Student: How does a small helical binder cover a surface where exposed hydrophobic side chains lie beside acidic and basic ones? The target is a histidine kinase/HSP90-like ATPase domain-containing protein from Actinomycetota, possibly just one domain of it.

Target sequence: MKDNGEVIRLRVPAEQFSRQLIRLAVYLVASRMDFNLAQLEDLRIAIDEASNYAVVHSAERSNLEVEIQPGKEYLEIVVTSRLAENGEARSVVPESFSRMIMESVVDAVDLEREESTCRISLRKRRDE

Starting minibinder: MTVAEKFQKAQRKKMLKMEKEFKKLKKKAKKAGLGKSSIRGHVKAMYEFSRGLSAIEDELEELDEAAAQ

Predicted structure:
Amino acid sequence: MKDNGEVIRLRVPAEQFSRQLIRLAVYLVASRMDFNLAQLEDLRIAIDEASNYAVVHSAERSNLEVEIQPGKEYLEIVVTSRLAENGEARSVVPESFSRMIMESVVDAVDLEREESTCRISLRKRRDE
Amino acid sequence: MTVAEKFQKAQRKKMLKMEKEFKKLKKKAKKAGLGKSSIRGHVKAMYEFSRGLSAIEDELEELDEAAAQ
Repeated sequence: MKDNGEVIRLRVPAEQFSRQLIRLAVYLVASRMDFNLAQLEDLRIAIDEASNYAVVHSAERSNLEVEIQPGKEYLEIVVTSRLAENGEARSVVPESFSRMIMESVVDAVDLEREESTCRISLRKRRDE
Repeated sequence: MTVAEKFQKAQRKKMLKMEKEFKKLKKKAKKAGLGKSSIRGHVKAMYEFSRGLSAIEDELEELDEAAAQ
């Protein structure tokens, strides 16, 4: 009976190194929710893509805000970052490629860019 | 155009082709009634391809920088 109401929040530098911390936190939470190994791998791929997207589009010396929310039906993860002002990504990986990967391993992906903020929401169903 | 830039352009083109082929695979698998697990190996392969690309790009950029003095 591990339900919503307990949100784990991380604030980390918007750097490639920080993605390791995020990955570990997601893995630990998902393990407690009895996700099987294949689902844990799916979550790892999704969060790696989301955090990479956030880092490569982020403003210099900014942070990522990560919320990990276990729920009754879903694990929800939200990555929020501040966008670089020039709008140019520091990656050769097309956005559509990254989105396709995330959408293929989780149940819902929502990527919103508002003004200077990027918000990526991932939801993975507990009973798949 | 530098060696790194030429490499990046070629790899981006390859990734867009991989995306198109994967979309076809997903559609075919769905029509055959196969679950998401059937495509998991393909997704992982595409993901790992993009990860390996970064290391090679870093090396090529270092070589271009050294050559330019």

Tutor: It has to bury the greasy groups while leaving the charged ones with partners or water. We can compare each mutant with the running best, initially the starting design. All structures and shifts in binding here come from computation, and no experiment has checked them.

Student: What does L53V do in the binder's second helix?

Tutor: It ranks higher and becomes the running best. Leu53 only grazes the target's loop residue Val92, whereas Val53 rests against it, and binder Ser50 now meets target Val93. The shorter side chain may let helix and loop fit more closely.

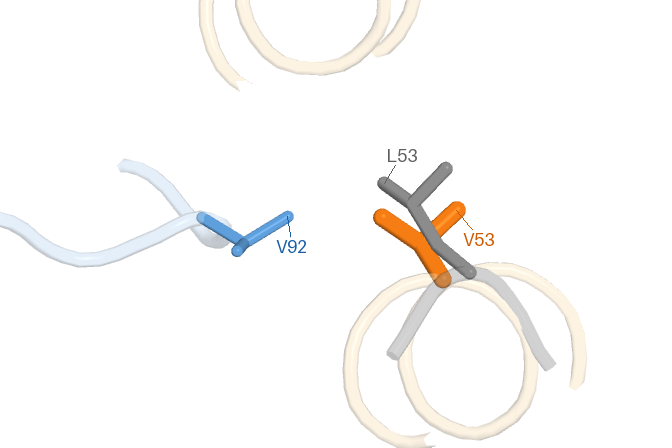
L53V beside target Val92, with the old side chain gray, the new one orange and the target blue. These views use one predicted model apiece and draw its polar contacts as dashes; a bond that most other predictions lack is treated as absent in the text.

Student: And R12K, in the first helix?

Tutor: It ranks about the same, so Arg12 stays. Arginine hydrogen-bonds to the backbone of target Ser91 and lies against Pro94, while lysine leans on Val92 instead. A new hydrogen bond from binder Glu57 to target Ser91 may help compensate.

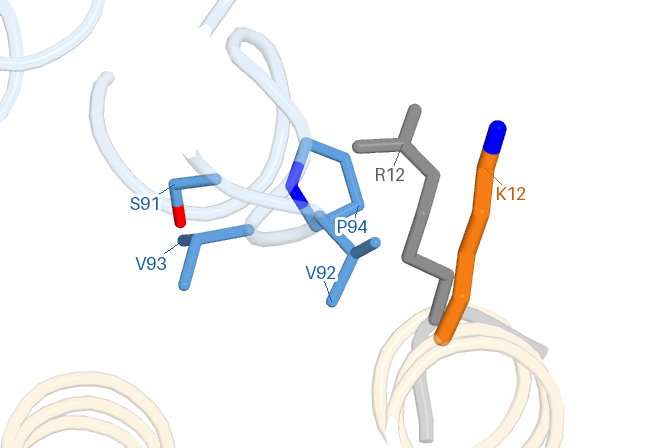
R12K with target Ser91, Val92, Val93 and Pro94.

Student: What about shortening a first-helix amide with Q8N?

Tutor: Predicted binding is essentially unchanged, and the edit is dropped. Both amides touch target Val92, so that contact apparently does not need glutamine's extra length.

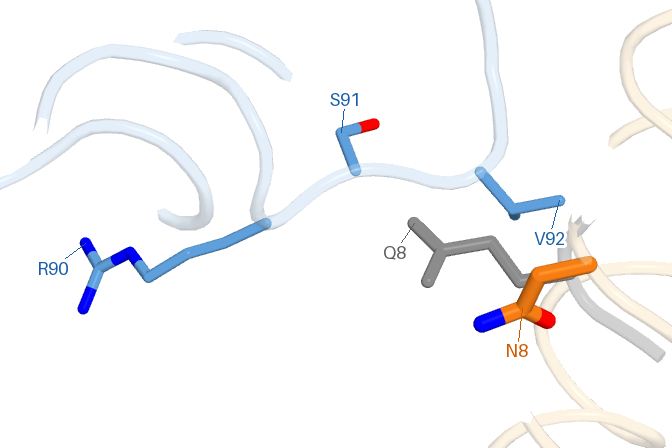
Q8N near target Arg90, Ser91 and Val92.

Student: How does E19F fare, further along that helix?

Tutor: It is a predicted loss. Binder Glu19 lies against target Ser96, Phe97 and Met100 and hydrogen-bonds to the serine. Phenylalanine keeps those neighbors but cannot form the bond. That loss, the rigid ring's bulk, or both could be responsible, and Glu19 stays.

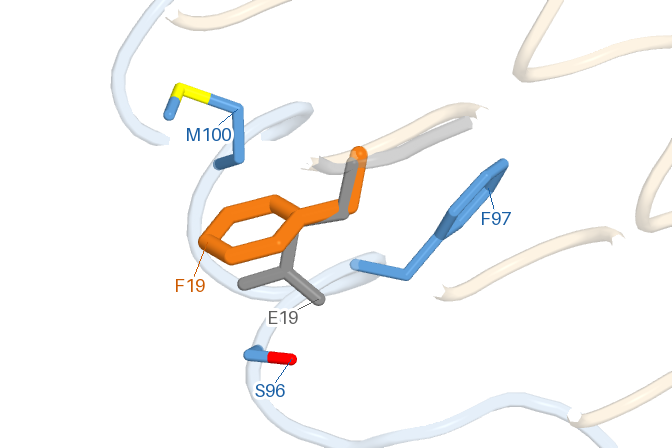
E19F with target Ser96, Phe97 and Met100.

Student: What happens with V53Y?

Tutor: It ranks far lower, so Val53 remains. Tyrosine still touches target Val92, but binder Ser50 parts from target Val93. Taken with the leucine result, this suggests that a compact side chain fits best beside the loop.

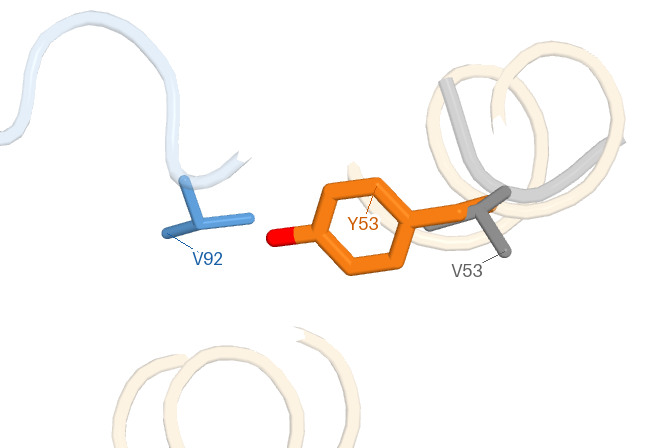
V53Y next to target Val92.

Student: Suppose the first helix takes E19Q+F22L.

Tutor: The pair is computed to be roughly neutral and is not kept. Gln19 preserves the hydrogen bond to target Ser96, while Leu22 keeps phenylalanine's contact with target Met100 but loses Ser104, which binder Lys26 now bonds to. A charge at binder position 19 seems dispensable, though the edits could mask each other.

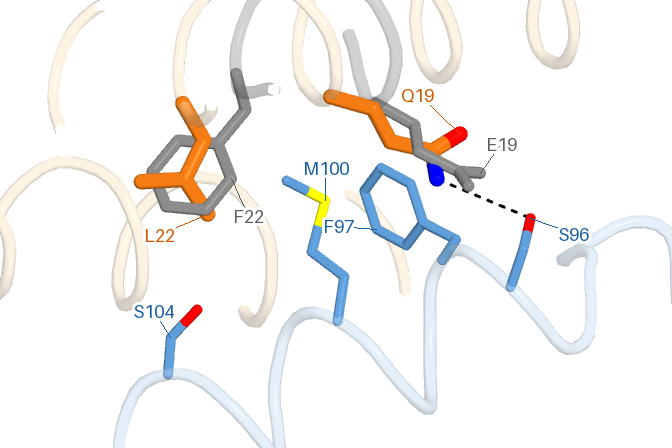
E19Q+F22L with target Ser96, Phe97, Met100 and Ser104.

Student: And F22Y alone?

Tutor: This mutant is predicted to bind more weakly, so Phe22 stays. The ring still meets target Met100, and a hydrogen bond replaces its packing against Ser104. Perhaps that bond does not repay the cost of stripping water from the added hydroxyl.

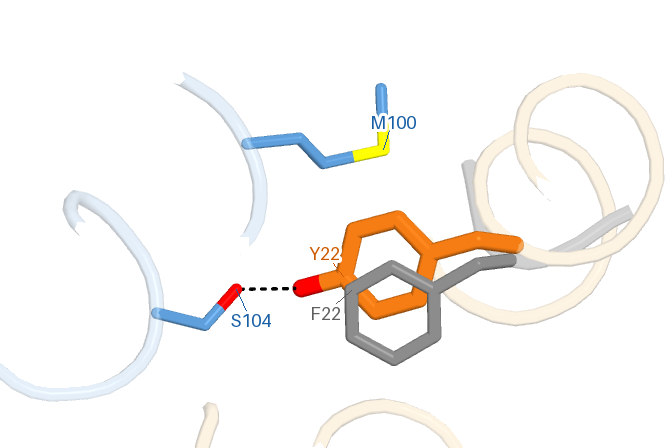
F22Y beside target Met100 and Ser104.

Student: What comes of E19M+S50A, one edit in each helix?

Tutor: The ranking hardly moves, and neither is adopted. Met19 loses the hydrogen bond to target Ser96 but still lies along Ser96, Phe97 and Met100. Ala50 keeps serine's contact with target Val93 and adds Phe97. Either flexible methionine substitutes adequately for glutamate, or alanine offsets a loss.

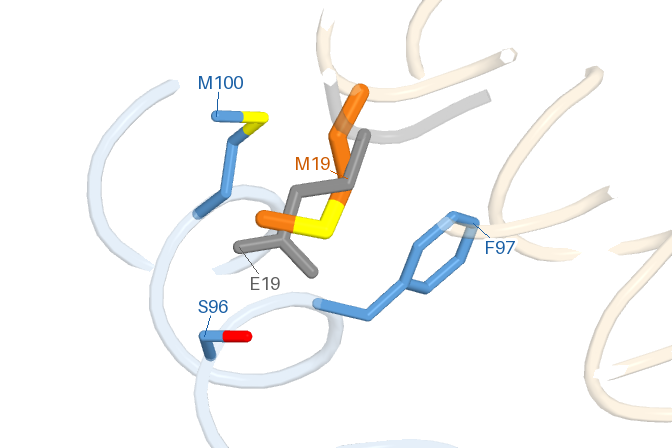
E19M with target Ser96, Phe97 and Met100.

Student: How about K44N in the second helix?

Tutor: It is computed to be unfavorable. Lys44 forms a salt bridge with target Glu41, which asparagine exchanges for a hydrogen bond to the target's Arg44. Binder Glu48 also loses its bridge to that arginine, but this happens in neutral mutants too. The missing positive charge is the likelier cause, and lysine is retained.

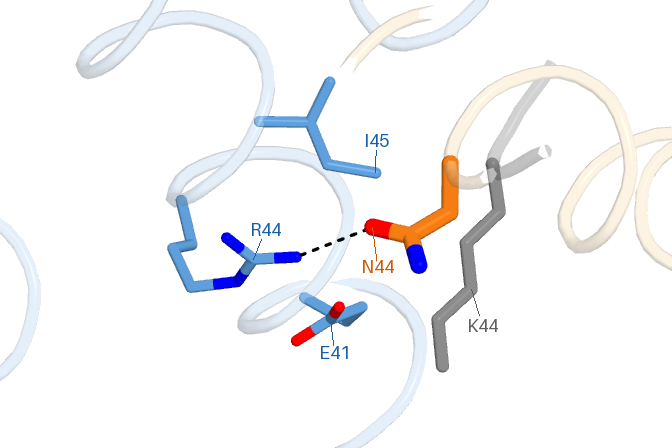
K44N among target Glu41, Arg44 and Ile45.

Student: Where does M15I+E19D rank?

Tutor: Far lower, and it is discarded. In the running best, Met15 on the first helix spans target Val92, Val93, Pro94 and Phe97, while binder Glu19 bonds to target Ser96. The mutant cannot be placed reliably on the target, so its contacts are unknown. Isoleucine's branching or aspartate's shorter reach could be to blame.

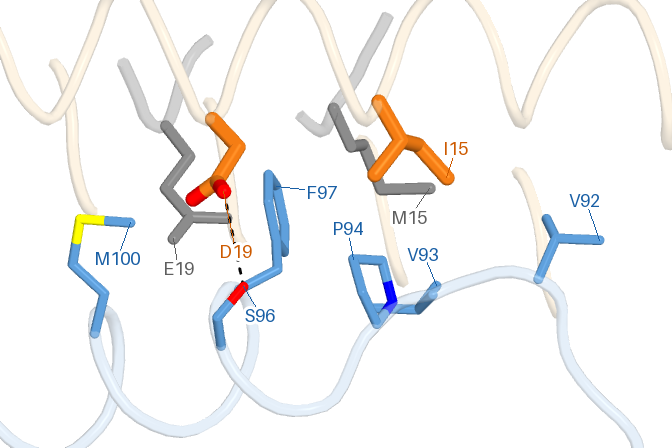
M15I+E19D with target Val92, Val93, Pro94, Ser96, Phe97 and Met100.

Student: What do two histidines do, in K23H+Y47H?

Tutor: They leave the ranking about level and are not carried forward. On the first helix, His23 gives up lysine's contact with target Met100. On the second, His47 sits against target Ile45, Asp48, Glu49 and Ile101 as tyrosine does, but hydrogen-bonds to Glu49 instead of Arg44 and Asp48. Either polar ring seems to suit this mixed patch.

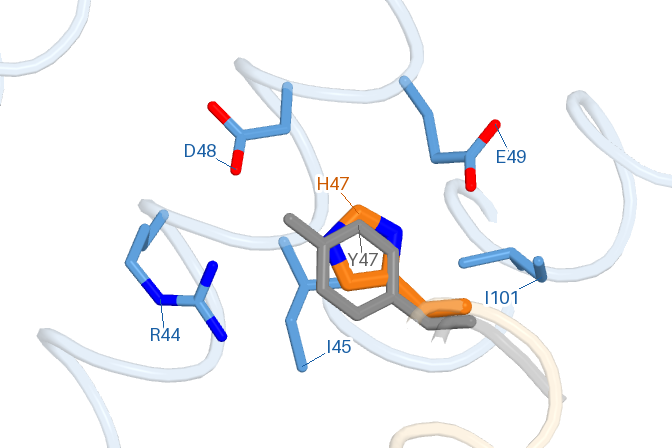
Y47H among target Arg44, Ile45, Asp48, Glu49 and Ile101.

Student: And E19D+V43F?

Tutor: That is a large predicted loss, so both are left behind. Beforehand, Glu19 bonds to target Ser96, and Val43 on the binder's second helix touches target Ser104. Afterward, no dependable bound arrangement emerges. Aspartate is suspect because both mutants carrying it fall so far, but it never appears alone, and phenylalanine may crowd the interface.

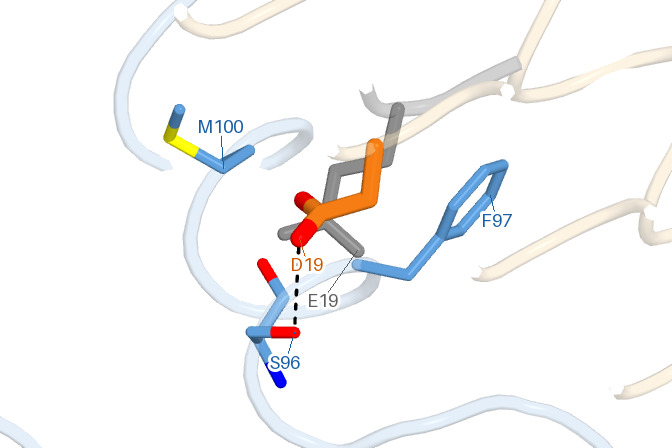
E19D with target Ser96, Phe97 and Met100.

Student: Does K36R, early in the second helix, change anything?

Tutor: It makes no appreciable difference to the ranking, and Lys36 stays. Both residues form a salt bridge with target Asp107. Arginine moves a backbone hydrogen bond from target Val106 to Ser104 and touches Val105, but also approaches the target's positive Lys124, so the effects may cancel.

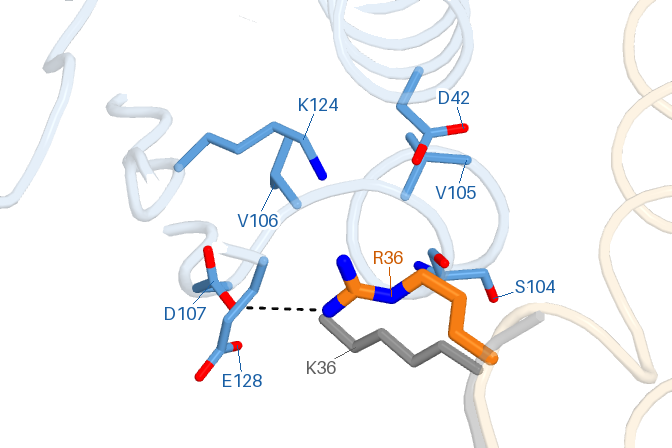
K36R near target Ser104, Val105, Val106, Asp107 and Lys124.

Student: What is the result of Q8K+H42P?

Tutor: A predicted gain, making this the running best. Lys8 keeps glutamine's contact with target Val92 and adds hydrogen bonds to the backbone of Ala89 and Arg90, whose carbonyls suit an ammonium group. Binder position 42, in the second helix, has no lasting target contact as either residue. Lysine offers the more visible explanation, but proline could reshape the helix, so neither gets sole credit.

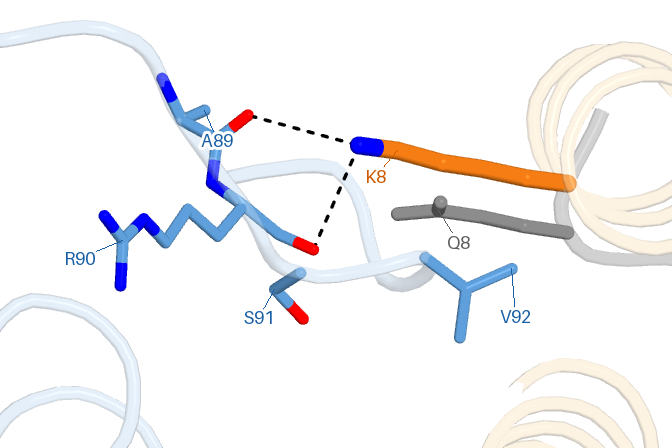
Q8K with target Ala89, Arg90, Ser91 and Val92.

Student: How does A10E+M46L compare?

Tutor: It is predicted to bind more tightly, and both edits join the running best. On the second helix, Met46 touches target Phe97, Met100 and Ile101, whereas Leu46 touches only Phe97. Binder position 10, on the first helix, makes no steady contact either way. The contacts do not explain this gain or show which edit supplies it.

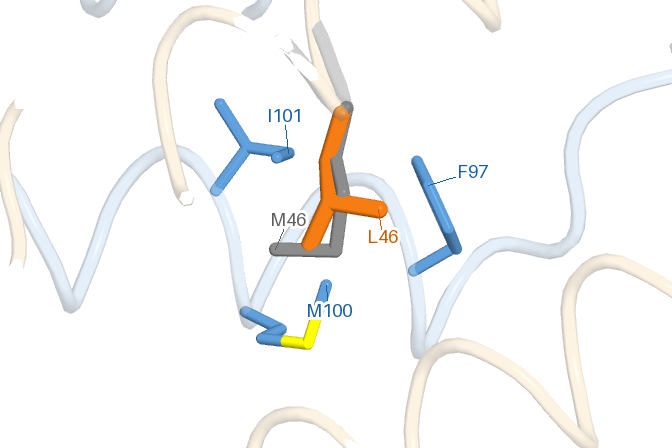
M46L beside target Phe97, Met100 and Ile101.

Student: What about E19L+K26Q in the first helix?

Tutor: It ranks lower and is set aside. Leu19 still touches target Ser96 and Met100, but loses both the hydrogen bond and the Phe97 contact. Binder position 26 merely brushes target Ser104 before and after. A poorer fit of branched leucine is plausible, though the glutamine may contribute.

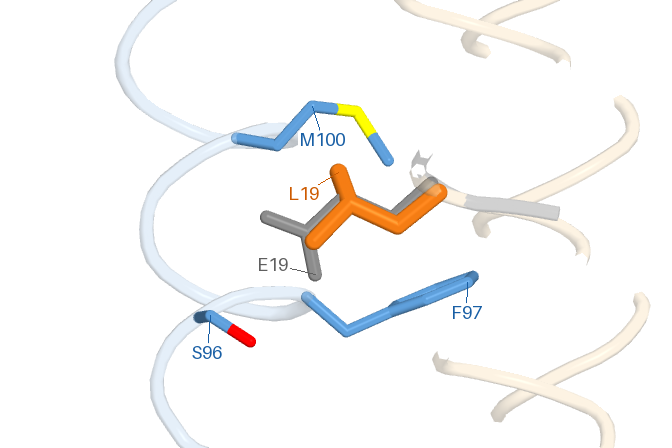
E19L with target Ser96, Phe97 and Met100.

Student: And M15N+E57W?

Tutor: It is computed to be strongly unfavorable, so the running best stands. Asn15 keeps methionine's contacts with target Pro94 and Phe97 but loses Val93. Trp57, on the second helix, touches target Val92 just as glutamate does. A short polar amide probably suits this greasy patch poorly, although tryptophan's bulk could also hurt.

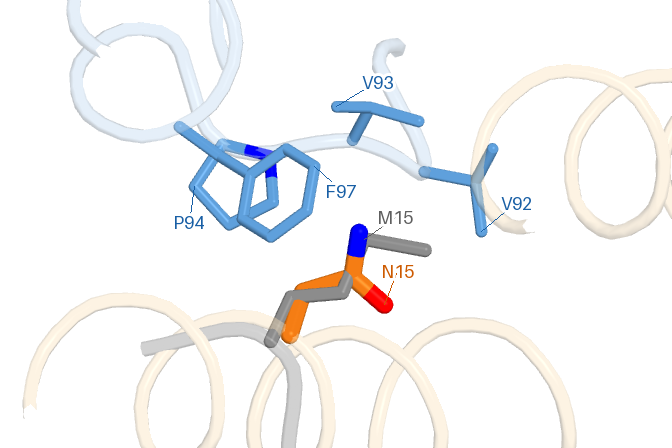
M15N with target Val92, Val93, Pro94 and Phe97.

Student: Which design is best overall?

Tutor: The one carrying Q8K+A10E+H42P+M46L+L53V. It ranks far higher than the start, and its interface is predicted with confidence.

Final sequence: MTVAEKFKKEQRKKMLKMEKEFKKLKKKAKKAGLGKSSIRGPVKALYEFSRGVSAIEDELEELDEAAAQ

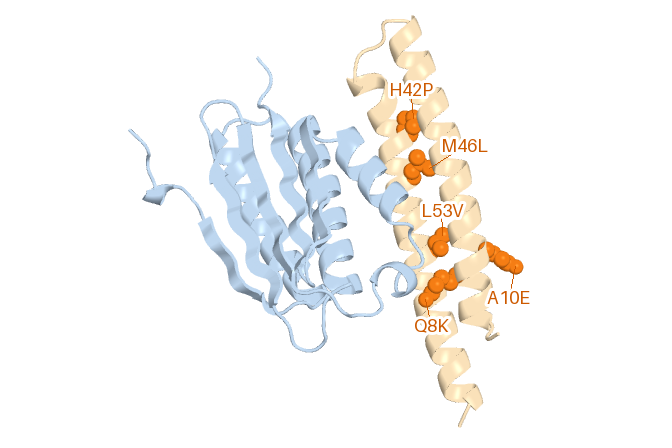
The final complex, with the target pale blue, the binder pale orange and side chains that differ from the start as orange spheres.

Student: So what does this target want from a binder?

Tutor: The predictions favor well-fitted hydrophobic side chains over the target's Val92 to Pro94 loop and the helix bearing Phe97, Met100 and Ile101. The binder supplies Met15, Leu16, Phe22, Val43, Leu46 and Val53, with the clearest size preference at position 53, where compact valine leads. Binder position 19 seems to suit a long, unbranched side chain: glutamate bonds to target Ser96, and glutamine and methionine are tolerated in paired edits.

Around that core, the predictions favor matching polar groups. Binder Lys44 pairs with target Glu41, a positive residue at binder position 36 with target Asp107, and the unvaried binder Arg40 with target Asp42. A polar ring at binder position 47 covers target Ile45 and its acidic neighbors, while binder Lys8 reaches the target backbone at Ala89.

They disfavor tyrosine at binder positions 22 and 53, phenylalanine at 19 and asparagine at 44. With less certainty, since those edits come in pairs, they also argue against isoleucine or asparagine at 15, aspartate or leucine at 19, and large aromatic rings at 43 or 57.